# Side-chain changes in a minibinder for a SoxS family regulator

Target, a SoxS family regulatory protein from Enterobacteriaceae: MAHQDIIQTLTEWIDDHIDQPLNIDVVAKKSGYSKWYLQRMFRTVKRQTLGEYIRQRRLLMAAKELRNTQRPIFDIAMDYGYVSQQTFSRVFRREFDRTPTDYRHHA

Starting design, an 87-residue minibinder: MYEELMKHLSSVFLPVFDKAPEAESEEELIKKMILAIYEVLKEYDPELAQMVKDIYENGNPEEIKEFASYFLSALFNFSLFLDDLEQ

Binder helices 1 and 2 surround target Trp36, with acidic and backbone groups meeting nearby Arg40 and Arg43. Binder helix 4 runs from target Lys35, across a nonpolar patch around Ile24 and Ile54, to Arg55, Arg90 and Arg94. All structures and outcomes here are computed predictions; no binding was measured.

Changes always refer to the binder, and the working design is the best so far.

## 1. S69D + D84N

In helix 4, Ser69 hydrogen-bonds to target Lys35 and Asp84 rests on target Val83. With both changes, predicted affinity rises sharply. Asp69 lies against Lys35 and hydrogen-bonds to target Trp36, while Asn84 adds hydrogen bonds to the target backbone at Gly81 and Val83. An acid near lysine and an amide able to donate hydrogen bonds may both help. This becomes the working design.

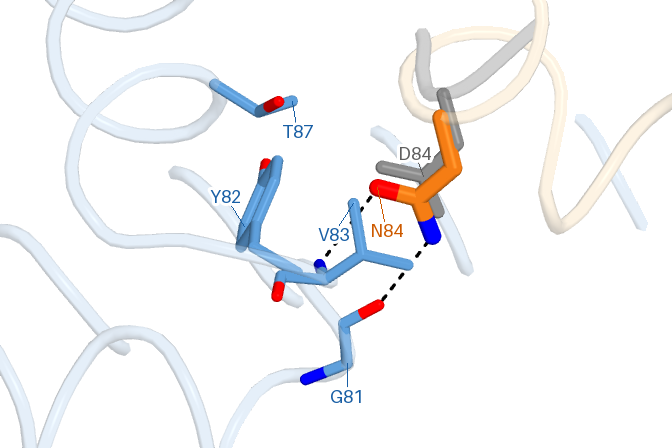
D84N near target Gly81, Tyr82, Val83 and Thr87, with the old side chain gray, the new one orange and target residues blue. In every panel, a dashed line is a polar contact in that particular model; a bond that most other predictions lack is treated as absent in the text.

## 2. E3I + A68G

Glu3 in helix 1 has no stable target contact; Ala68 in helix 4 touches target Trp36. The variant should bind more tightly than the working design. Ile3 makes no lasting contact and Gly68 only grazes Trp36, but binder Leu29 now reaches that ring. Removing a methyl group may let it settle differently. Both changes are kept.

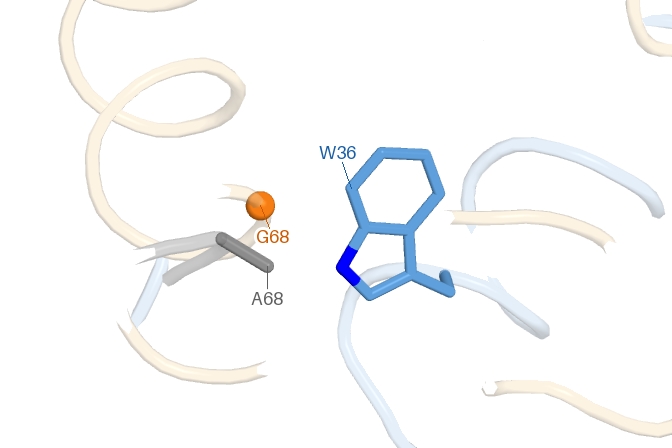
A68G beside target Trp36.

## 3. A20E + S79A

Loop residue Ala20 skims target Arg40. Ser79 in helix 4 contacts target Gly51 and Glu52, with a backbone hydrogen bond to Arg55. The binder's modelled hold is essentially unchanged. Glu20 bonds to Arg40 through the backbone, and Ala79 retains the serine's contacts, suggesting that the hydroxyl is dispensable. The working design stands.

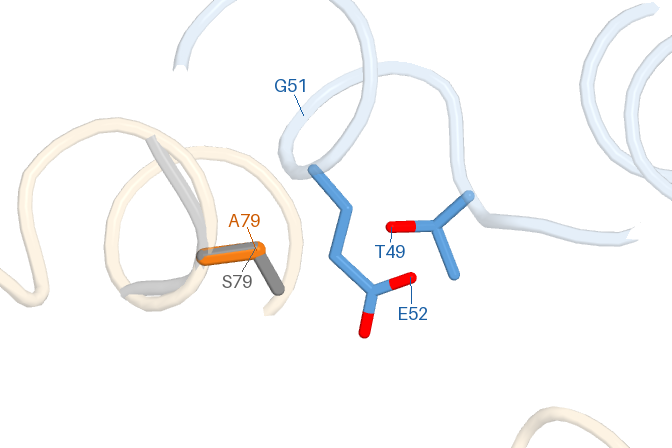
S79A near target Thr49, Gly51 and Glu52.

## 4. L14V + M33A

Leu14 in helix 1 touches target Arg43 and Thr49, and Met33 in helix 2 touches target Trp36. This variant ranks higher for predicted binding. Val14 keeps only Arg43, Ala33 still meets Trp36, and binder Phe13 shifts from Thr49 onto Trp36. Smaller side chains may let the helices close around the tryptophan. Both changes carry forward.

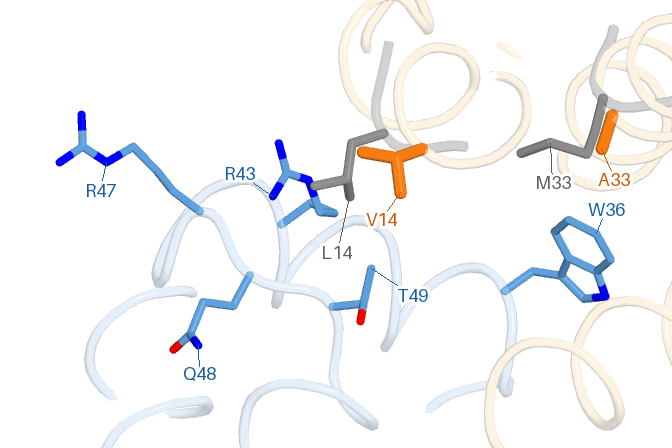
L14V and M33A with target Trp36, Arg43, Arg47, Gln48 and Thr49.

## 5. A20L + E26D + F76H

The Ala20 loop backbone bonds to target Arg40. Glu26 in helix 2 hydrogen-bonds to target Ser34 and touches Trp36, while Phe76 in helix 4 covers the target's Ile24, Leu50 and Ile54 patch. Predicted affinity falls steeply, and no reliable binding arrangement emerges. Polar histidine may suit that patch poorly, although the other changes could also be responsible. All three are dropped.

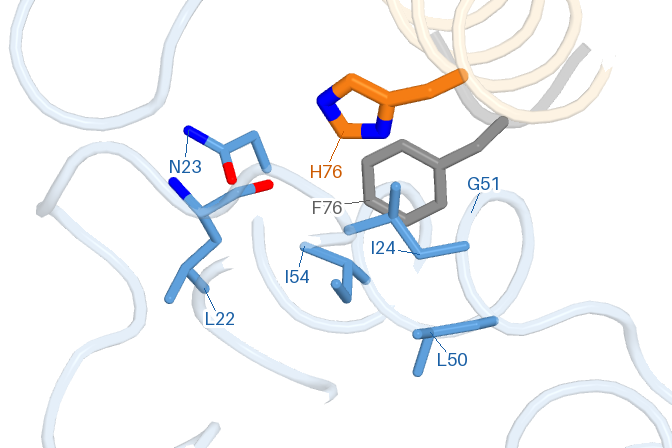
F76H, overlaid on the earlier pose, with target Leu22, Asn23, Ile24, Leu50, Gly51 and Ile54.

## 6. E24S + L80I

Glu24, in a loop, only brushes target Arg40; Leu80 in helix 4 lies against target Ile54 and Arg55. The variant should bind less tightly. Ser24 remains peripheral, while Ile80 exchanges Arg55 for target Gly51. Branching nearer the backbone may spoil leucine's fit. Neither change is kept.

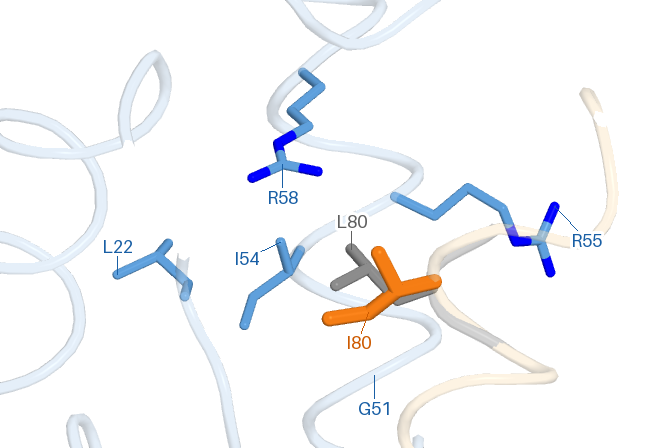
L80I among target Leu22, Gly51, Ile54, Arg55 and Arg58.

## 7. S79E + L80I

These helix 4 neighbours touch target Gly51 and Arg55 (Ser79) and Ile54 and Arg55 (Leu80). The modelled hold loosens. Glu79 gains a hydrogen bond to target Thr49 but approaches the like-charged Glu52, and Ile80 again loses Arg55. Either repulsion or poorer packing could contribute. The pair is discarded.

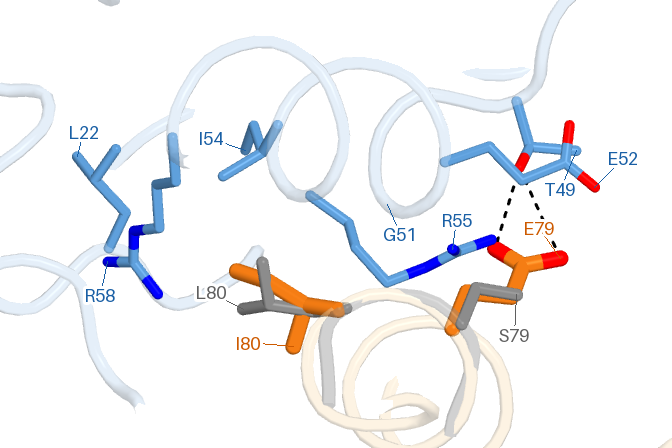
S79E and L80I with target Leu22, Thr49, Gly51, Glu52, Ile54, Arg55 and Arg58.

## 8. A20S + E22P + S73N

In the loop, Ala20 makes a backbone hydrogen bond to target Arg40, which Glu22 hardly reaches. Ser73 in helix 4 grazes target Ile24 and Lys35. The variant ranks above the working design for predicted binding. Ser20 packs against and hydrogen-bonds to Arg40, Pro22 adds a backbone bond to it, and Asn73 hydrogen-bonds to Lys35. Proline may steady the loop, while the longer asparagine probably reaches the lysine more easily. All three are adopted.

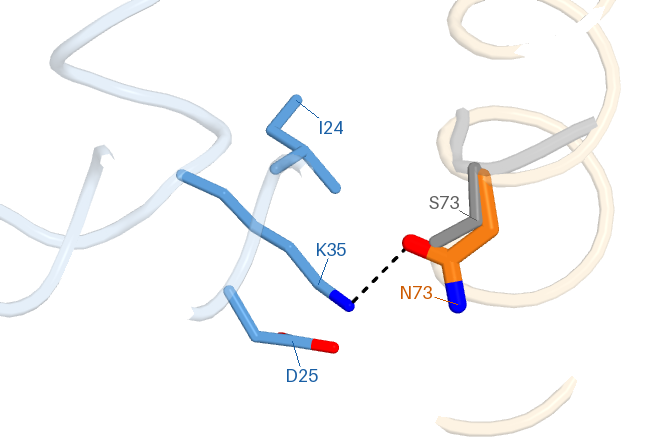
S73N near target Ile24, Asp25 and Lys35.

## 9. I30F + L80V

Ile30 in helix 2 contacts target Trp36, and Leu80 contacts target Ile54 and Arg55. Predicted affinity drops markedly. Phe30 still touches Trp36, but binder Glu26 loses its contacts with Trp36 and Tyr37, perhaps through crowding. Val80, like isoleucine, gives up Arg55. The working design stays.

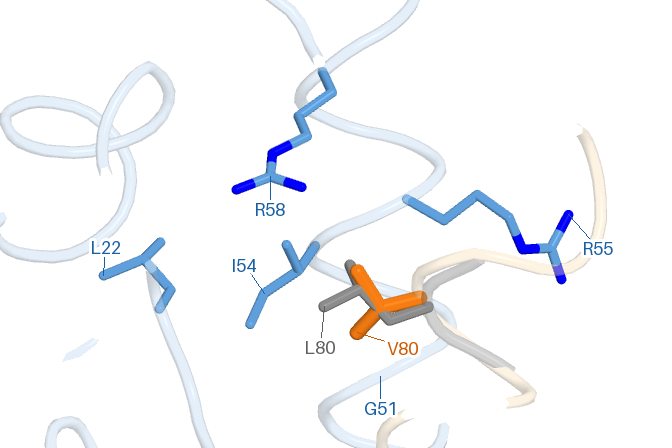
L80V among target Leu22, Gly51, Ile54, Arg55 and Arg58.

## 10. F13E + D83N

Phe13 in helix 1 rests on target Trp36, and Asp83 in helix 4 forms salt bridges with target Arg55 and Arg94. The variant should bind far less tightly. Glu13 has no persistent contact, and neutral Asn83 replaces both bridges with a hydrogen bond to Arg94. Losing aromatic packing and charge pairing could each be costly. Both changes are set aside.

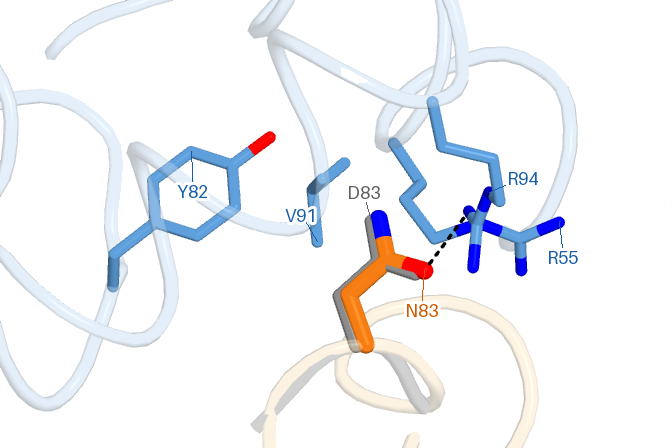
D83N with target Arg55, Tyr82, Val91 and Arg94.

## 11. E24S + P46E

Loop residue Glu24 lightly touches target Tyr37 and Arg40, while Pro46 in helix 3 has no regular target contact. The modelled hold loosens greatly. Neither new residue engages the target, yet binder Pro22 loses its bond to Arg40 and Asp69 its salt bridge with Lys35. The changed residues' own contacts do not explain this. Neither is retained.

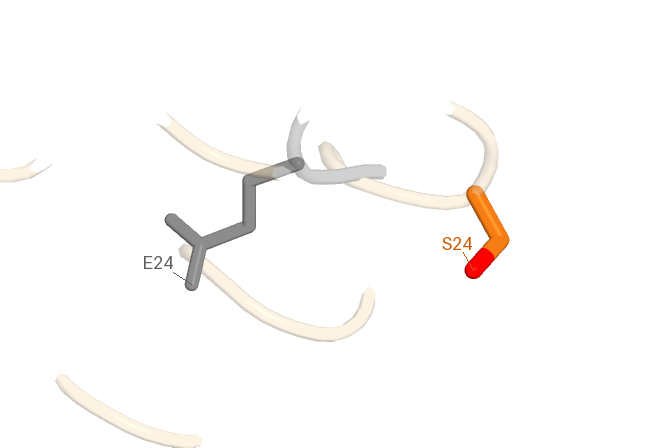
E24S, with the old binder overlaid on the new pose and no target residue close enough to draw.

## 12. S20A + L80I

Ser20 in the loop hydrogen-bonds to target Arg40, and Leu80 spans target Ile54 and Arg55. The variant ranks lower for predicted binding. Ala20 still touches Arg40, but the hydrogen bonds from binder positions 20 and 22 disappear. Ile80 once more misses Arg55, so weaker engagement of both arginines is a plausible cause. The working design remains.

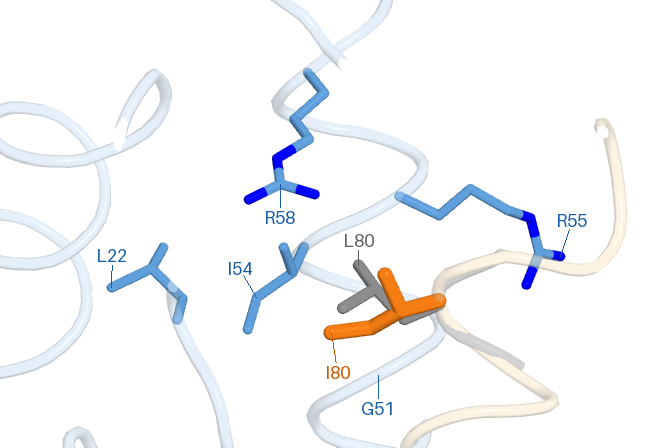
L80I with target Leu22, Gly51, Ile54, Arg55 and Arg58.

## 13. L29F + E86A

Leu29 in helix 2 touches target Trp36; Glu86 in the terminal loop makes a backbone hydrogen bond to target Arg90. Computed affinity falls substantially. Phe29 reaches both Trp36 and Arg40, while binder Phe13 loses Trp36 and Phe17 and Ser20 stop packing against Arg40. The larger ring may displace these neighbours, and Ala86 scarcely meets Arg90. Both changes are dropped.

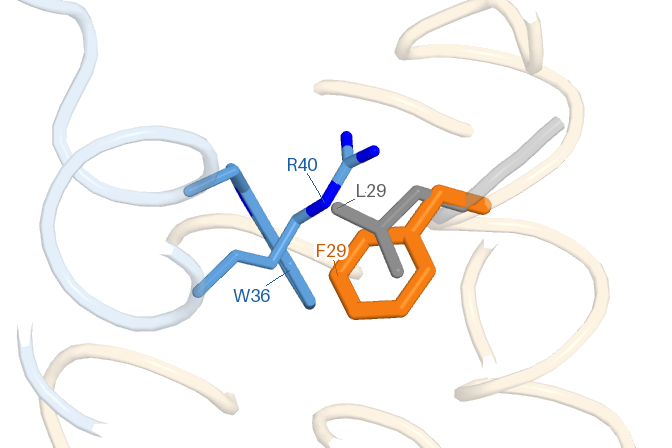
L29F beside target Trp36 and Arg40.

## 14. A33W + E86Y

Ala33 in helix 2 sits against target Trp36, and Glu86 bonds through the backbone to target Arg90. The variant should bind much more weakly, and it has no dependable modelled pose. Tryptophan may overfill the space beside Trp36, while tyrosine removes an acid near the target's arginines. The pair is not adopted.

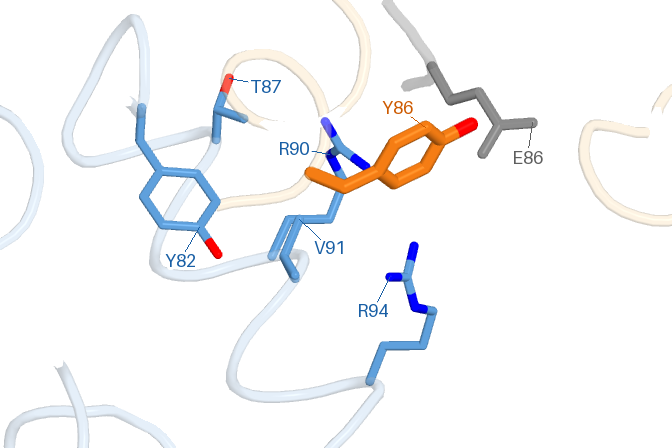
E86Y, overlaid on the earlier pose, with target Tyr82, Thr87, Arg90, Val91 and Arg94.

## 15. I30L + N84L

Ile30 contacts target Trp36 from helix 2, and Asn84 in helix 4 hydrogen-bonds to the target backbone at Gly81 and Val83. The predicted hold slackens considerably. Leu30 keeps Trp36, but Leu84 touches only target Tyr82. Its side chain cannot form the amide's bonds, a likely contributor to the decline. The working design is unchanged.

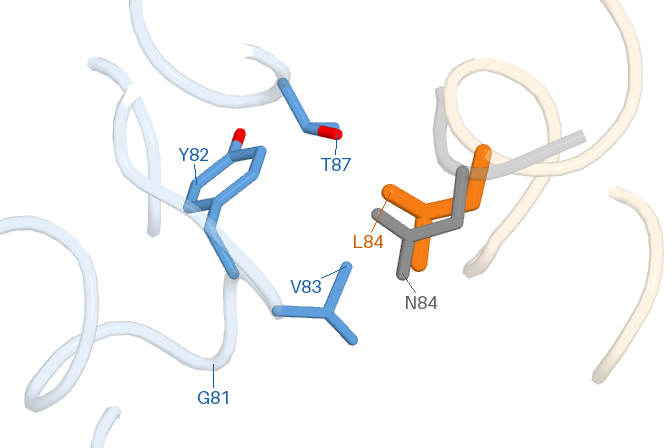
N84L near target Gly81, Tyr82, Val83 and Thr87.

## 16. F13Y + L80F

Phe13 lies on target Trp36, and Leu80 on target Ile54 and Arg55. This variant ranks far lower for predicted binding. Tyr13 makes no stable contact, Phe80 only skims Arg55 and Arg58, and binder Ser79 and Leu82 also lose Arg55. The bulky ring at position 80 may push helix 4 away. Neither change carries forward.

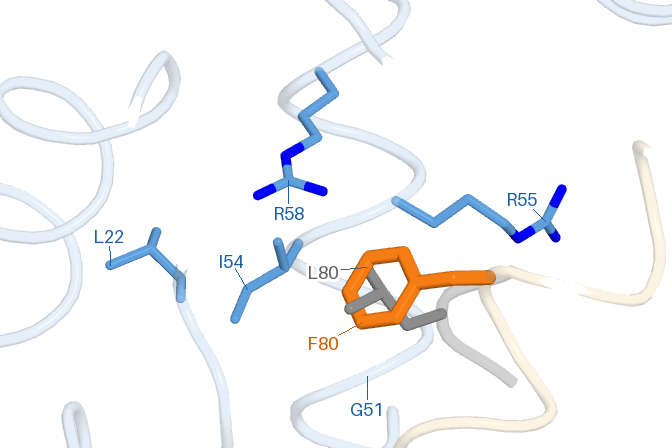
L80F among target Leu22, Gly51, Ile54, Arg55 and Arg58.

## 17. F13H + Q87E

Phe13 contacts target Trp36, while the terminal Gln87 just reaches target Arg90. Predicted affinity falls sharply. Glu87 gains a salt bridge with Arg90, but His13 leaves Trp36, as does binder Phe17, and Asp18 loses its bridge to target Arg43. Disruption along helix 1 apparently outweighs the new charge pair. Both changes are discarded.

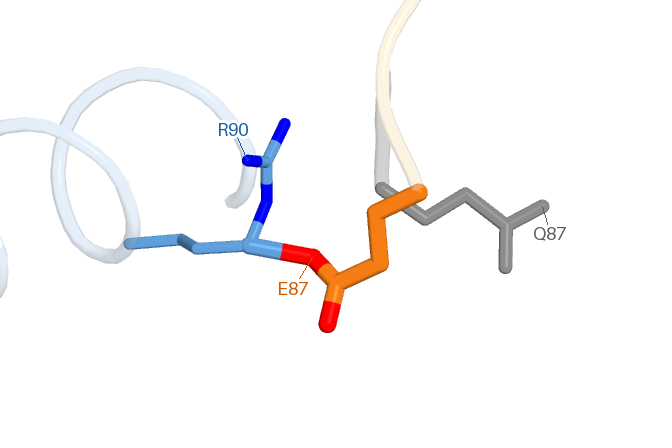
Q87E beside target Arg90.

## The final design

Variant 8 is the best overall and is predicted to bind far better than the start, with a confidently modelled interface. It carries E3I + L14V + A20S + E22P + M33A + A68G + S69D + S73N + D84N.

Final sequence: MYIELMKHLSSVFVPVFDKSPPAESEEELIKKAILAIYEVLKEYDPELAQMVKDIYENGNPEEIKEFGDYFLNALFNFSLFLDNLEQ

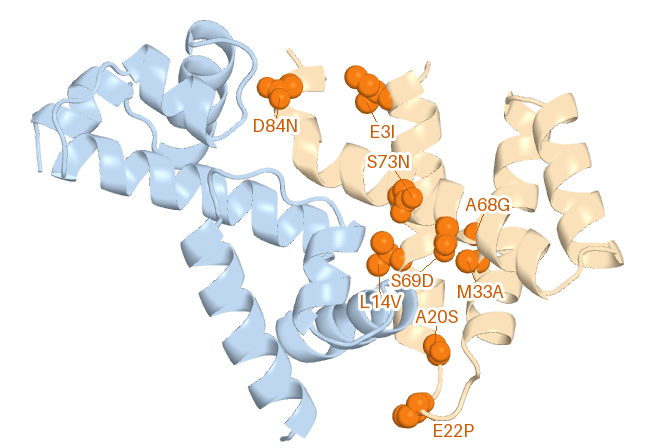
The final complex, with the target pale blue, the binder pale orange and side chains that differ from the start as orange spheres.

## What the target wants

Because every variant combines changes, preferences at single positions are inferences. The predictions favor a close-fitting nonpolar pocket for target Trp36, built from binder Phe13, Phe17, Leu29, Ile30, Ala33 and Leu72, with little bulk at 14 and 68. Along helix 4, they favor Phe76 on the target's Ile24, Leu50 and Ile54 patch, and Leu80 against Ile54 and Arg55.

The target's basic residues suit acids and hydrogen-bond acceptors: binder Asp18 for Arg43, Ser20 and the loop backbone for Arg40, Asp69 and Asn73 for Lys35, and Asp83 for Arg55 and Arg94. Binder Asn84 supplies an amide for the target backbone at Gly81 and Val83.

The predictions argue against aromatic bulk at binder positions 29, 30 and 33, polar replacements for Phe13 or Phe76, and isoleucine, valine or phenylalanine at 80. They also discourage an acid at 79 beside target Glu52, loss of the charge at 83, and a nonpolar side chain at 84.